Biochemist: A lysine on a loop of our target, a DUF1653 domain-containing protein, meets a glutamate from each chain of an antibody Fv.

The target sequence is: MNLPAPAVPGIYRHYKGQRYRVLGTARHSETLEPMVVYQALYGEHGLWVRPAAMFAETVDLHGTPTARFALEQAEADPAGNTPAPAGMNP

The starting Fv is: VH: QVQLVQSGAEVKKPGASVKVSCKASGYTFTDGAMNWMRQAPGQGLEWMGWINLQYQVPTYADKFQGRVTFTLDTSISTAYMELSRLRSDDTAVYYCARETLPIYIPDYWGQGTLVTVSS VL: DVVMTQSPLSLPVTLGQPASISCRSSQSSPSLPASLRRHWYLQKPGQSPQLLIYLLSNRASGVPDRFSGSGSGTDFTLKISRVEAEDVGVYYCMQDTNATETFGQGTKLEIK

Folding the sequences together gives this model.
């Protein structure tokens, strides 16, 4: 299984304009699918997950390939948190 | 209760411009986007684009690029669509439709504004 | 752009009978088959479109449970288990997986 590179933690802009903070990439504990964990920077700042492949994909905006979530500002891992290694099971 | 109330019907000549307003109430106007669609008589729905309500950045469908402008007046919770260089095939009912976060789906539509372009 | 093709375009139905409307997207890009962003709208005579089903199978607020949506890949379906008089109108499928929003041609449901 070829896994996409982990999403860089930081501030991303959705192609419809709203901003999110990517906290890291986790694995679904039963399917092992990598899941990007991100926080809305609007409303009540809710947490969301999305399969990493779908998070990283491009959309076609006026014939121009555009990231679904475009990185605007990378954030160092300020708490020293490192995503779980691939292949770990609980 | 969410409501979108559009301006009244307009009759225009070819080459003119039209500006349709869409006044929102019953929700926070700065979240999400406002879509614009149109429907020619007896025809299906056609998406024209959207404008992000927070950052006020428009995205236009390719067919309308260069002829349409979306703007906002957030002080009165109103979105505007202006279509220039009108042609007879621009005769249609024009709709605004909101979409809110986090799902981004056009869920509430205005009543529609008939724009008739005839010489 | 993604083209959405509905079938049938005209659907005469006897009151109380089931109805089914199909929609097919023209592209099988990786994002489209994996996405659940498939929606249905109903435009009753003389009215604005109203959201009926969103994200493939979720009913919008106030929509009766006789309406259901399903599908996979490029094919998805709206079903009405028992057609009532107020169900008359034009049904549109829509997708917004990409930056653009694309509607089907519409299916006119009529009571025969």
């Amino acid at each position: 299984m070829n896994l996409p590179a982990p999403a860089v933690p930081g501030i991303y802009r959705h192609y419809k304009g709203q901003r999110y903070r990517v906290l890291g990439t986790a694995r679904h504990s039963e399917t092992l699918e990598p899941m990007v964990v991100y926080q809305a920077l609007y409303g009540e700042h809710g947490l969301w997950v999305r399969p990493a492949a779908m998070f990283a994909e491009t959309v076609d905006l006026h014939g121009t390939p555009t990231a679904r979530f475009a990185l605007e500002q990378a954030e160092a891992d300020p708490a020293g948190n490192t995503p779980a290694p691939a292949g770990m099971n609980p | 209760q969410v409501q979108l109330v559009q301006s009244g019907a307009e009759v225009k000549k070819p080459g003119a411009s039209v500006k349709v307003s869409c006044k929102a109430s019953g929700y926070t106007f700065t979240d999400g986007a406002m879509n614009w669609m149109r429907q020619a008589p007896g025809q299906g729905l056609e998406w024209m684009g959207w404008i992000n309500l927070q950052y006020q950045v428009p995205t236009y469908a390719d067919k309308f690029q260069g002829r349409v402008t979306f703007t906002l007046d957030t002080s009165i919770s109103t979105a505007y669509m202006e279509l220039s260089r009108l042609r007879s095939d621009d005769t249609a009912v024009y709709y605004c439709a909101r979409e809110t976060l986090p799902i981004y789906i056009p869920d509430y539509w205005g009543q529609g504004t008939l724009v008739t372009v005839s010489s | 752009d993604v083209v959405m093709t509905q079938s049938p375009l005209s659907l005469p139905v006897t009151l109380g009978q089931p109805a089914s409307i199909s929609c097919r997207s023209s592209q099988s890009s990786p994002s489209l088959p994996a996405s659940l962003r498939r929606h249905w709208y109903l435009q009753k005579p003389g009215q604005s479109p109203q959201l009926l089903i969103y994200l493939l199978s979720n009913r919008a607020s106030g929509v009766p449970d006789r309406f259901s949506g399903s599908g996979s890949g490029t094919d998805f379906t709206l079903k009405i288990s028992r057609v009532e008089a107020e169900d008359v109108g034009v049904y549109y499928c829509m997708q917004d997986t990409n930056a653009t929003e694309t509607f089907g041609q519409g299916t006119k449901l009529e009571i025969k």

Structural biologist: That is target K16. Numbering runs sequentially along each chain, without an antibody scheme. Every structure we discuss, and every gain, loss or tie, is computed rather than measured.

Biochemist: We compare each candidate with the reference, the best design so far. The first is light-chain S35→D in CDR-L1, where serine only grazes target M54. Does it raise, lower or preserve binding?

Structural biologist: It preserves predicted binding, and a tie leaves the reference in place. The aspartate finds no steady partner. Elsewhere, light-chain R37 comes near the similarly charged target R68, and light-chain N98 loses its backbone hydrogen bond to target Y15, with no evident net cost.

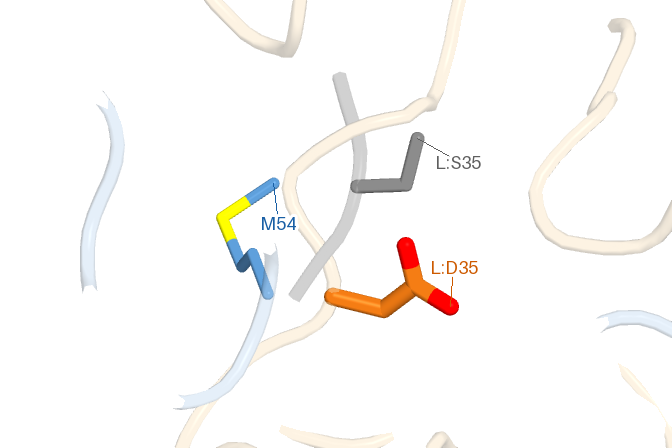
Light-chain S35→D near target M54, with the old side chain gray, the new one orange and target residues blue. These views use one predicted model apiece and draw its polar contacts as dashes; only those that persist from model to model count as bonds in the text.

Biochemist: Light-chain A99 in CDR-L3 rests against target Y15 and L61. Does A99→L make the association less stable?

Structural biologist: Yes, it is predicted to be far less stable, and no reliable binding arrangement emerges. Leucine suits hydrophobic neighbours chemically, so I infer that it is too large here.

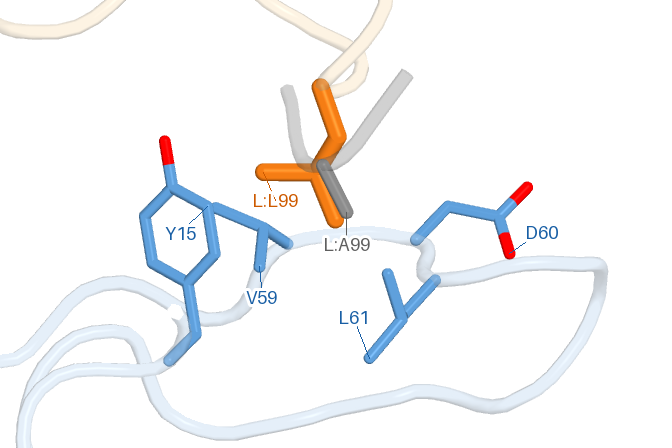
Light-chain A99→L with target Y15, V59, D60 and L61.

Biochemist: Light-chain S31 in CDR-L1 brushes target E57 and R68. With S31→K, does the binder become less sticky?

Structural biologist: No, it is modelled as about equally sticky. The lysine hydrogen-bonds to the backbone of target T58, while the bond from light-chain N98 to target Y15 disappears. The two changes may offset each other.

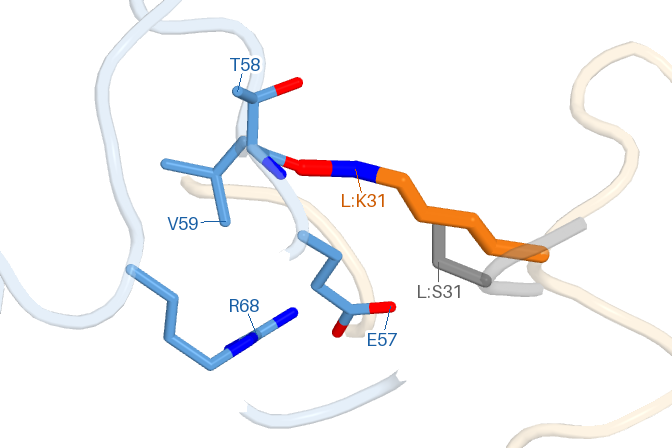
Light-chain S31→K with target E57, T58, V59 and R68.

Biochemist: Heavy-chain L101 in CDR-H3 lies against target Q18 and Y42. Characterise the effect of L101→Y.

Structural biologist: Strongly unfavourable: predicted binding suffers badly. The complex is too uncertain to assign new contacts, but a large, rigid ring may not fit where the leucine sits.

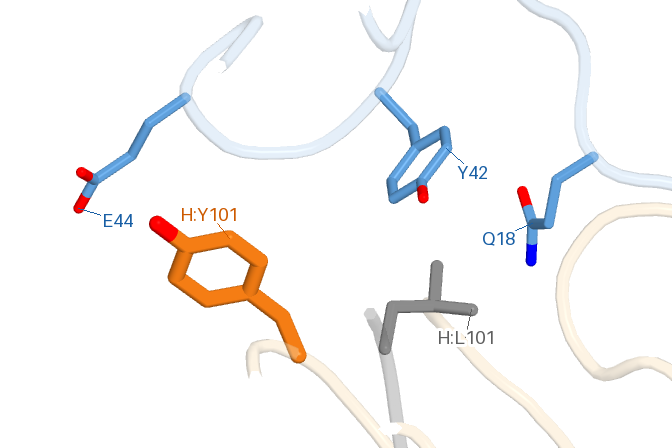
Heavy-chain L101→Y with target Q18, Y42 and E44.

Biochemist: Its neighbour, heavy-chain P102, leans on target W48. Does P102→I raise, lower or preserve binding?

Structural biologist: It lowers predicted binding and leaves the docking uncertain. Proline both restrains a loop and sits well against aromatic rings, and isoleucine's hydrophobicity probably cannot make up for that.

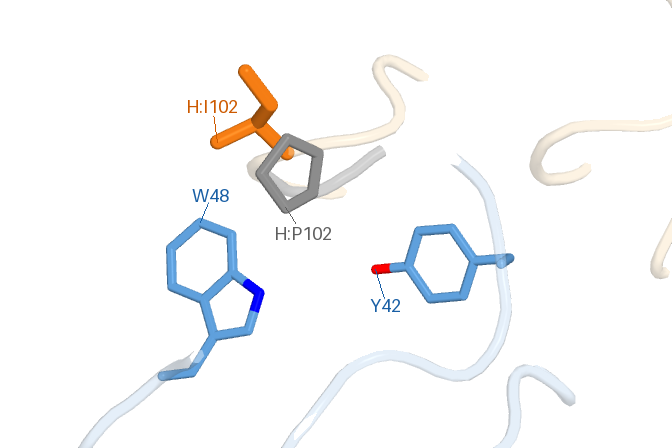
Heavy-chain P102→I with target Y42 and W48.

Biochemist: Heavy-chain E99 in CDR-H3 forms a salt bridge with target K16. Does E99→D destabilise the association?

Structural biologist: No, computed stability is about the same. The shorter aspartate still reaches the lysine, which suggests some latitude in length. Light-chain N98 again loses its bond to target Y15, so that bond looks dispensable.

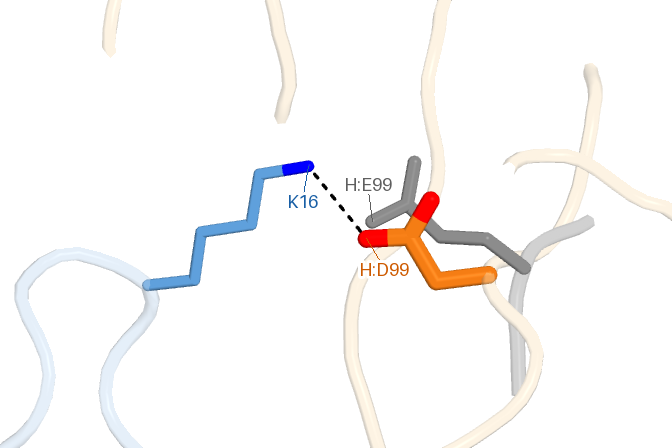
Heavy-chain E99→D with target K16.

Biochemist: Heavy-chain Y104, also in CDR-H3, contacts target H14, K16 and Q18. Is the Y104→V candidate less sticky?

Structural biologist: Yes, it is expected to be less sticky, and it has no dependable placement on the target. Valine is probably too short to cover the surface that the ring spans.

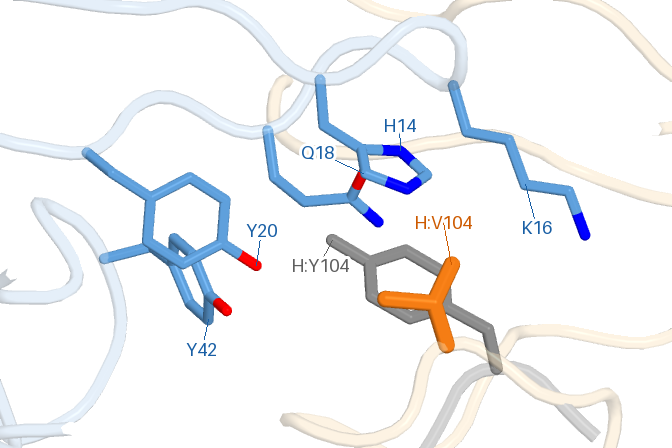
Heavy-chain Y104→V with target H14, K16, Q18, Y20 and Y42.

Biochemist: Heavy-chain A33 in CDR-H1 has no consistent contact with the target. How would you characterise A33→L?

Structural biologist: Favourable: predicted binding improves, and this candidate becomes the reference. Leucine reaches target K16, although heavy-chain Y104 loses contact with target Q18. Lysine has a long hydrocarbon stem beneath its charge, and the leucine plausibly fills a gap beside it.

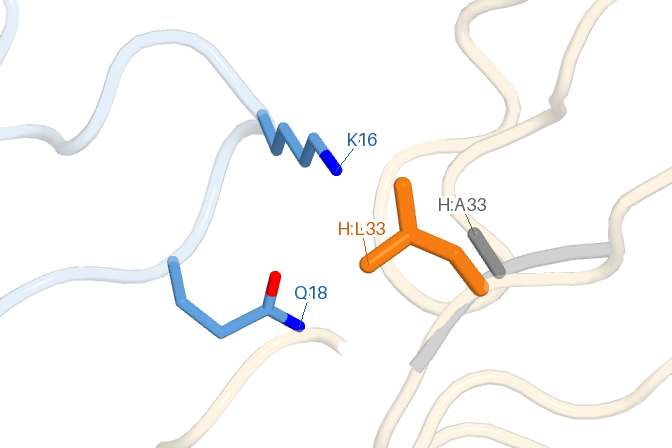
Heavy-chain A33→L with target K16 and Q18.

Biochemist: With heavy-chain L33 now against target K16, does L33→Y raise, lower or preserve binding?

Structural biologist: It lowers predicted binding sharply, giving no trustworthy arrangement, so leucine stays. The three residues tried here suggest a limited space that alanine underfills and tyrosine overfills.

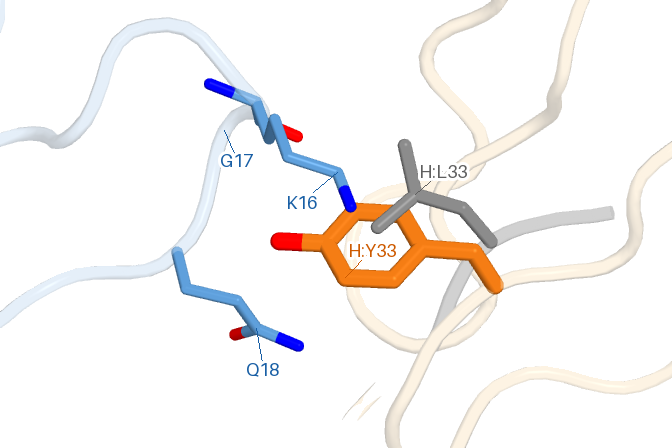
Heavy-chain L33→Y with target K16, G17 and Q18.

Biochemist: In this reference, heavy-chain Y104 lies against target H14 and K16 and hydrogen-bonds to target Y20. Does Y104→H make the complex less stable?

Structural biologist: Yes, modelled stability falls. Histidine keeps the contacts with target H14 and K16 but lacks the bond to Y20. Taken with the valine result, this suggests that tyrosine's reach and hydroxyl are useful here.

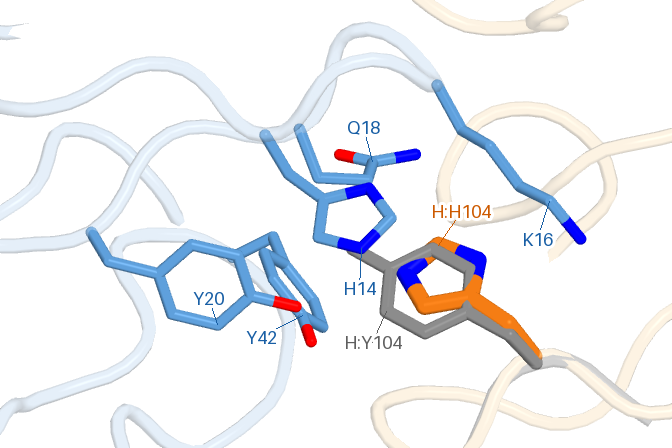
Heavy-chain Y104→H with target H14, K16, Q18, Y20 and Y42.

Biochemist: Heavy-chain Q54 in CDR-H2 just skims target Q18. Does the binder lose stickiness with Q54→R?

Structural biologist: No, predicted stickiness is much the same. Arginine makes the same marginal contact, and its charge apparently finds no partner.

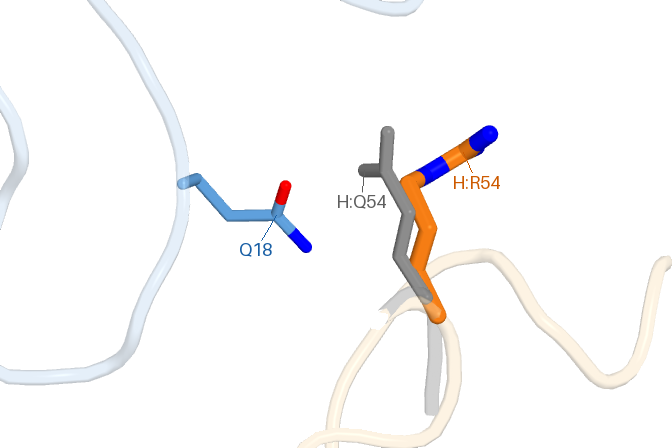
Heavy-chain Q54→R with target Q18.

Biochemist: Light-chain T97 in CDR-L3 hydrogen-bonds through its backbone to target R68. What is the effect of T97→E?

Structural biologist: Neutral: computed binding is essentially unaltered. The bond survives, presumably because it needs no particular side chain. The glutamate lies near target E57, another negative charge, without an evident net penalty.

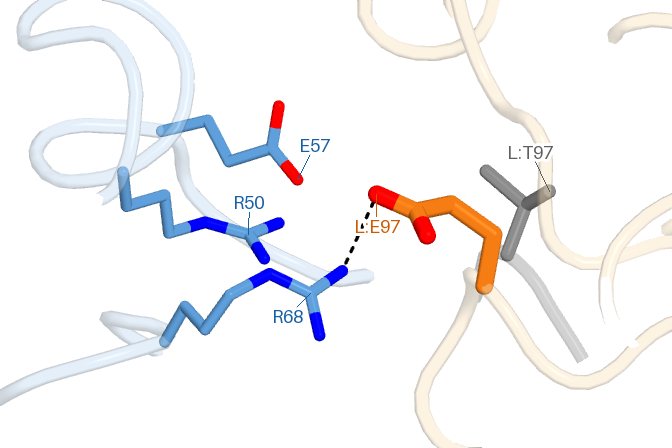
Light-chain T97→E with target R50, E57 and R68.

Biochemist: Heavy-chain L101 still rests on target Q18 and Y42. Does L101→T raise, lower or preserve binding?

Structural biologist: It preserves predicted binding, so the reference keeps leucine. Threonine holds both contacts and adds a hydrogen bond to target Y42, perhaps compensating for its smaller hydrophobic surface. The position seems to accept a smaller residue more readily than tyrosine's bulk.

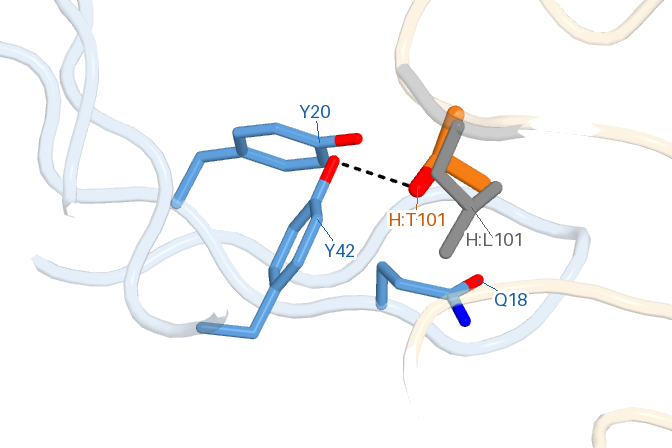
Heavy-chain L101→T with target Q18, Y20 and Y42.

Biochemist: Light-chain P33 in CDR-L1 sits against target P51 and M54. Does P33→A make the association less stable?

Structural biologist: No, it is predicted to become more stable, and the substitution joins heavy-chain A33→L in the reference. The alanine gives up proline's contacts, but its backbone hydrogen-bonds to target E57. So does the backbone of light-chain L32, which also settles against target M54, while light-chain S31 now presses on target E57. Replacing proline frees a backbone NH and loosens the loop, which probably lets it gather around that carboxylate.

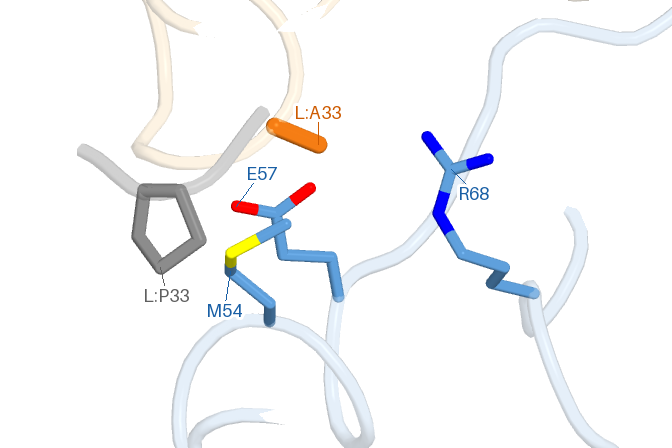
Light-chain P33→A with target M54, E57 and R68, the old binder overlaid on the new pose.

Biochemist: Light-chain T100 in CDR-L3 has no steady partner on the target. With T100→P, is the binder less sticky?

Structural biologist: No, it is modelled as stickier, and this substitution is carried forward too. Proline itself only grazes target H62. However, heavy-chain D62 in the framework now lies against that histidine and makes a backbone hydrogen bond to it, and heavy-chain D31 meets target Y42. Heavy-chain P102 loses a contact with target Y20. The benefit looks indirect, perhaps from a stiffer loop adjusting how the Fv sits.

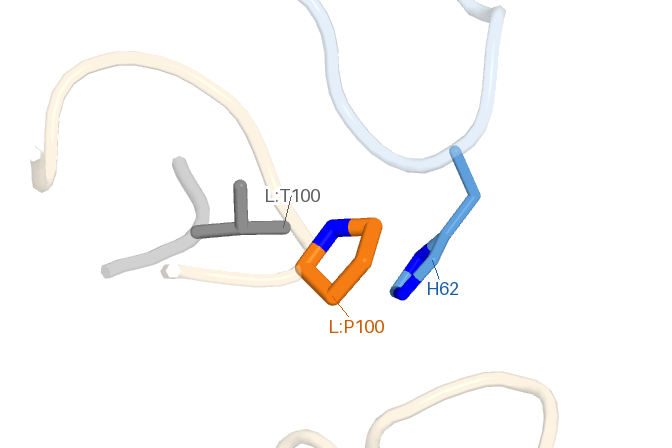
Light-chain T100→P with target H62.

Biochemist: Heavy-chain E99 retains its salt bridge to target K16. Characterise the effect of E99→Q.

Structural biologist: Strongly unfavourable: predicted binding drops steeply, with no convincing placement on the target. Glutamine has nearly the same shape but no charge. Since aspartate is tolerated in the starting design, the negative charge is probably what matters.

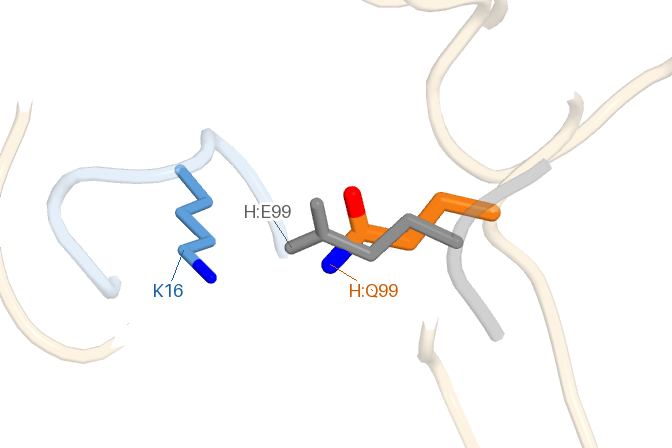
Heavy-chain E99→Q with target K16.

Biochemist: Which design is best overall?

Structural biologist: The one combining heavy-chain A33→L with light-chain P33→A and T100→P. Its predicted binding is far better than that of the starting Fv, though confidence in the modelled interface is only moderate.

Its sequence is: VH: QVQLVQSGAEVKKPGASVKVSCKASGYTFTDGLMNWMRQAPGQGLEWMGWINLQYQVPTYADKFQGRVTFTLDTSISTAYMELSRLRSDDTAVYYCARETLPIYIPDYWGQGTLVTVSS VL: DVVMTQSPLSLPVTLGQPASISCRSSQSSPSLAASLRRHWYLQKPGQSPQLLIYLLSNRASGVPDRFSGSGSGTDFTLKISRVEAEDVGVYYCMQDTNAPETFGQGTKLEIK

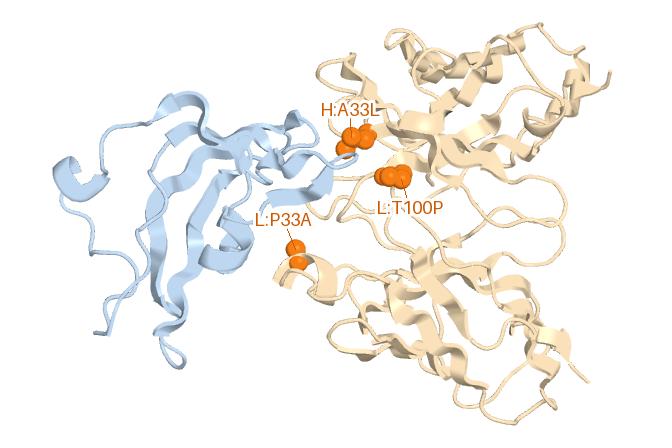
The final complex, with the target pale blue, the binder pale orange and the side chains that differ from the start as orange spheres.

Biochemist: What does this target want from a binder?

Structural biologist: The predictions favour surrounding target K16 with negative charge and well-fitted hydrophobic surface. That means an acidic residue at heavy-chain 99, leucine at heavy-chain 33 and tyrosine at heavy-chain 104, which also reaches target Y20. Heavy-chain W50 and N52 and light-chain E101 engage that lysine too, though no candidate tests them.

Nearby, they favour proline at heavy-chain 102 against target W48, a modest side chain such as leucine or threonine at heavy-chain 101, and a small alanine at light-chain 99 beside target L61. Loop shape appears to count as well: alanine at light-chain 33 offers its backbone to target E57, while proline suits light-chain 100.

They argue against neutralising heavy-chain E99, shortening heavy-chain Y104, swapping heavy-chain P102 for isoleucine, or adding too much bulk, as with tyrosine at heavy-chain 33 or 101 and leucine at light-chain 99. New charges at the lightly engaged positions tried here bring no predicted gain.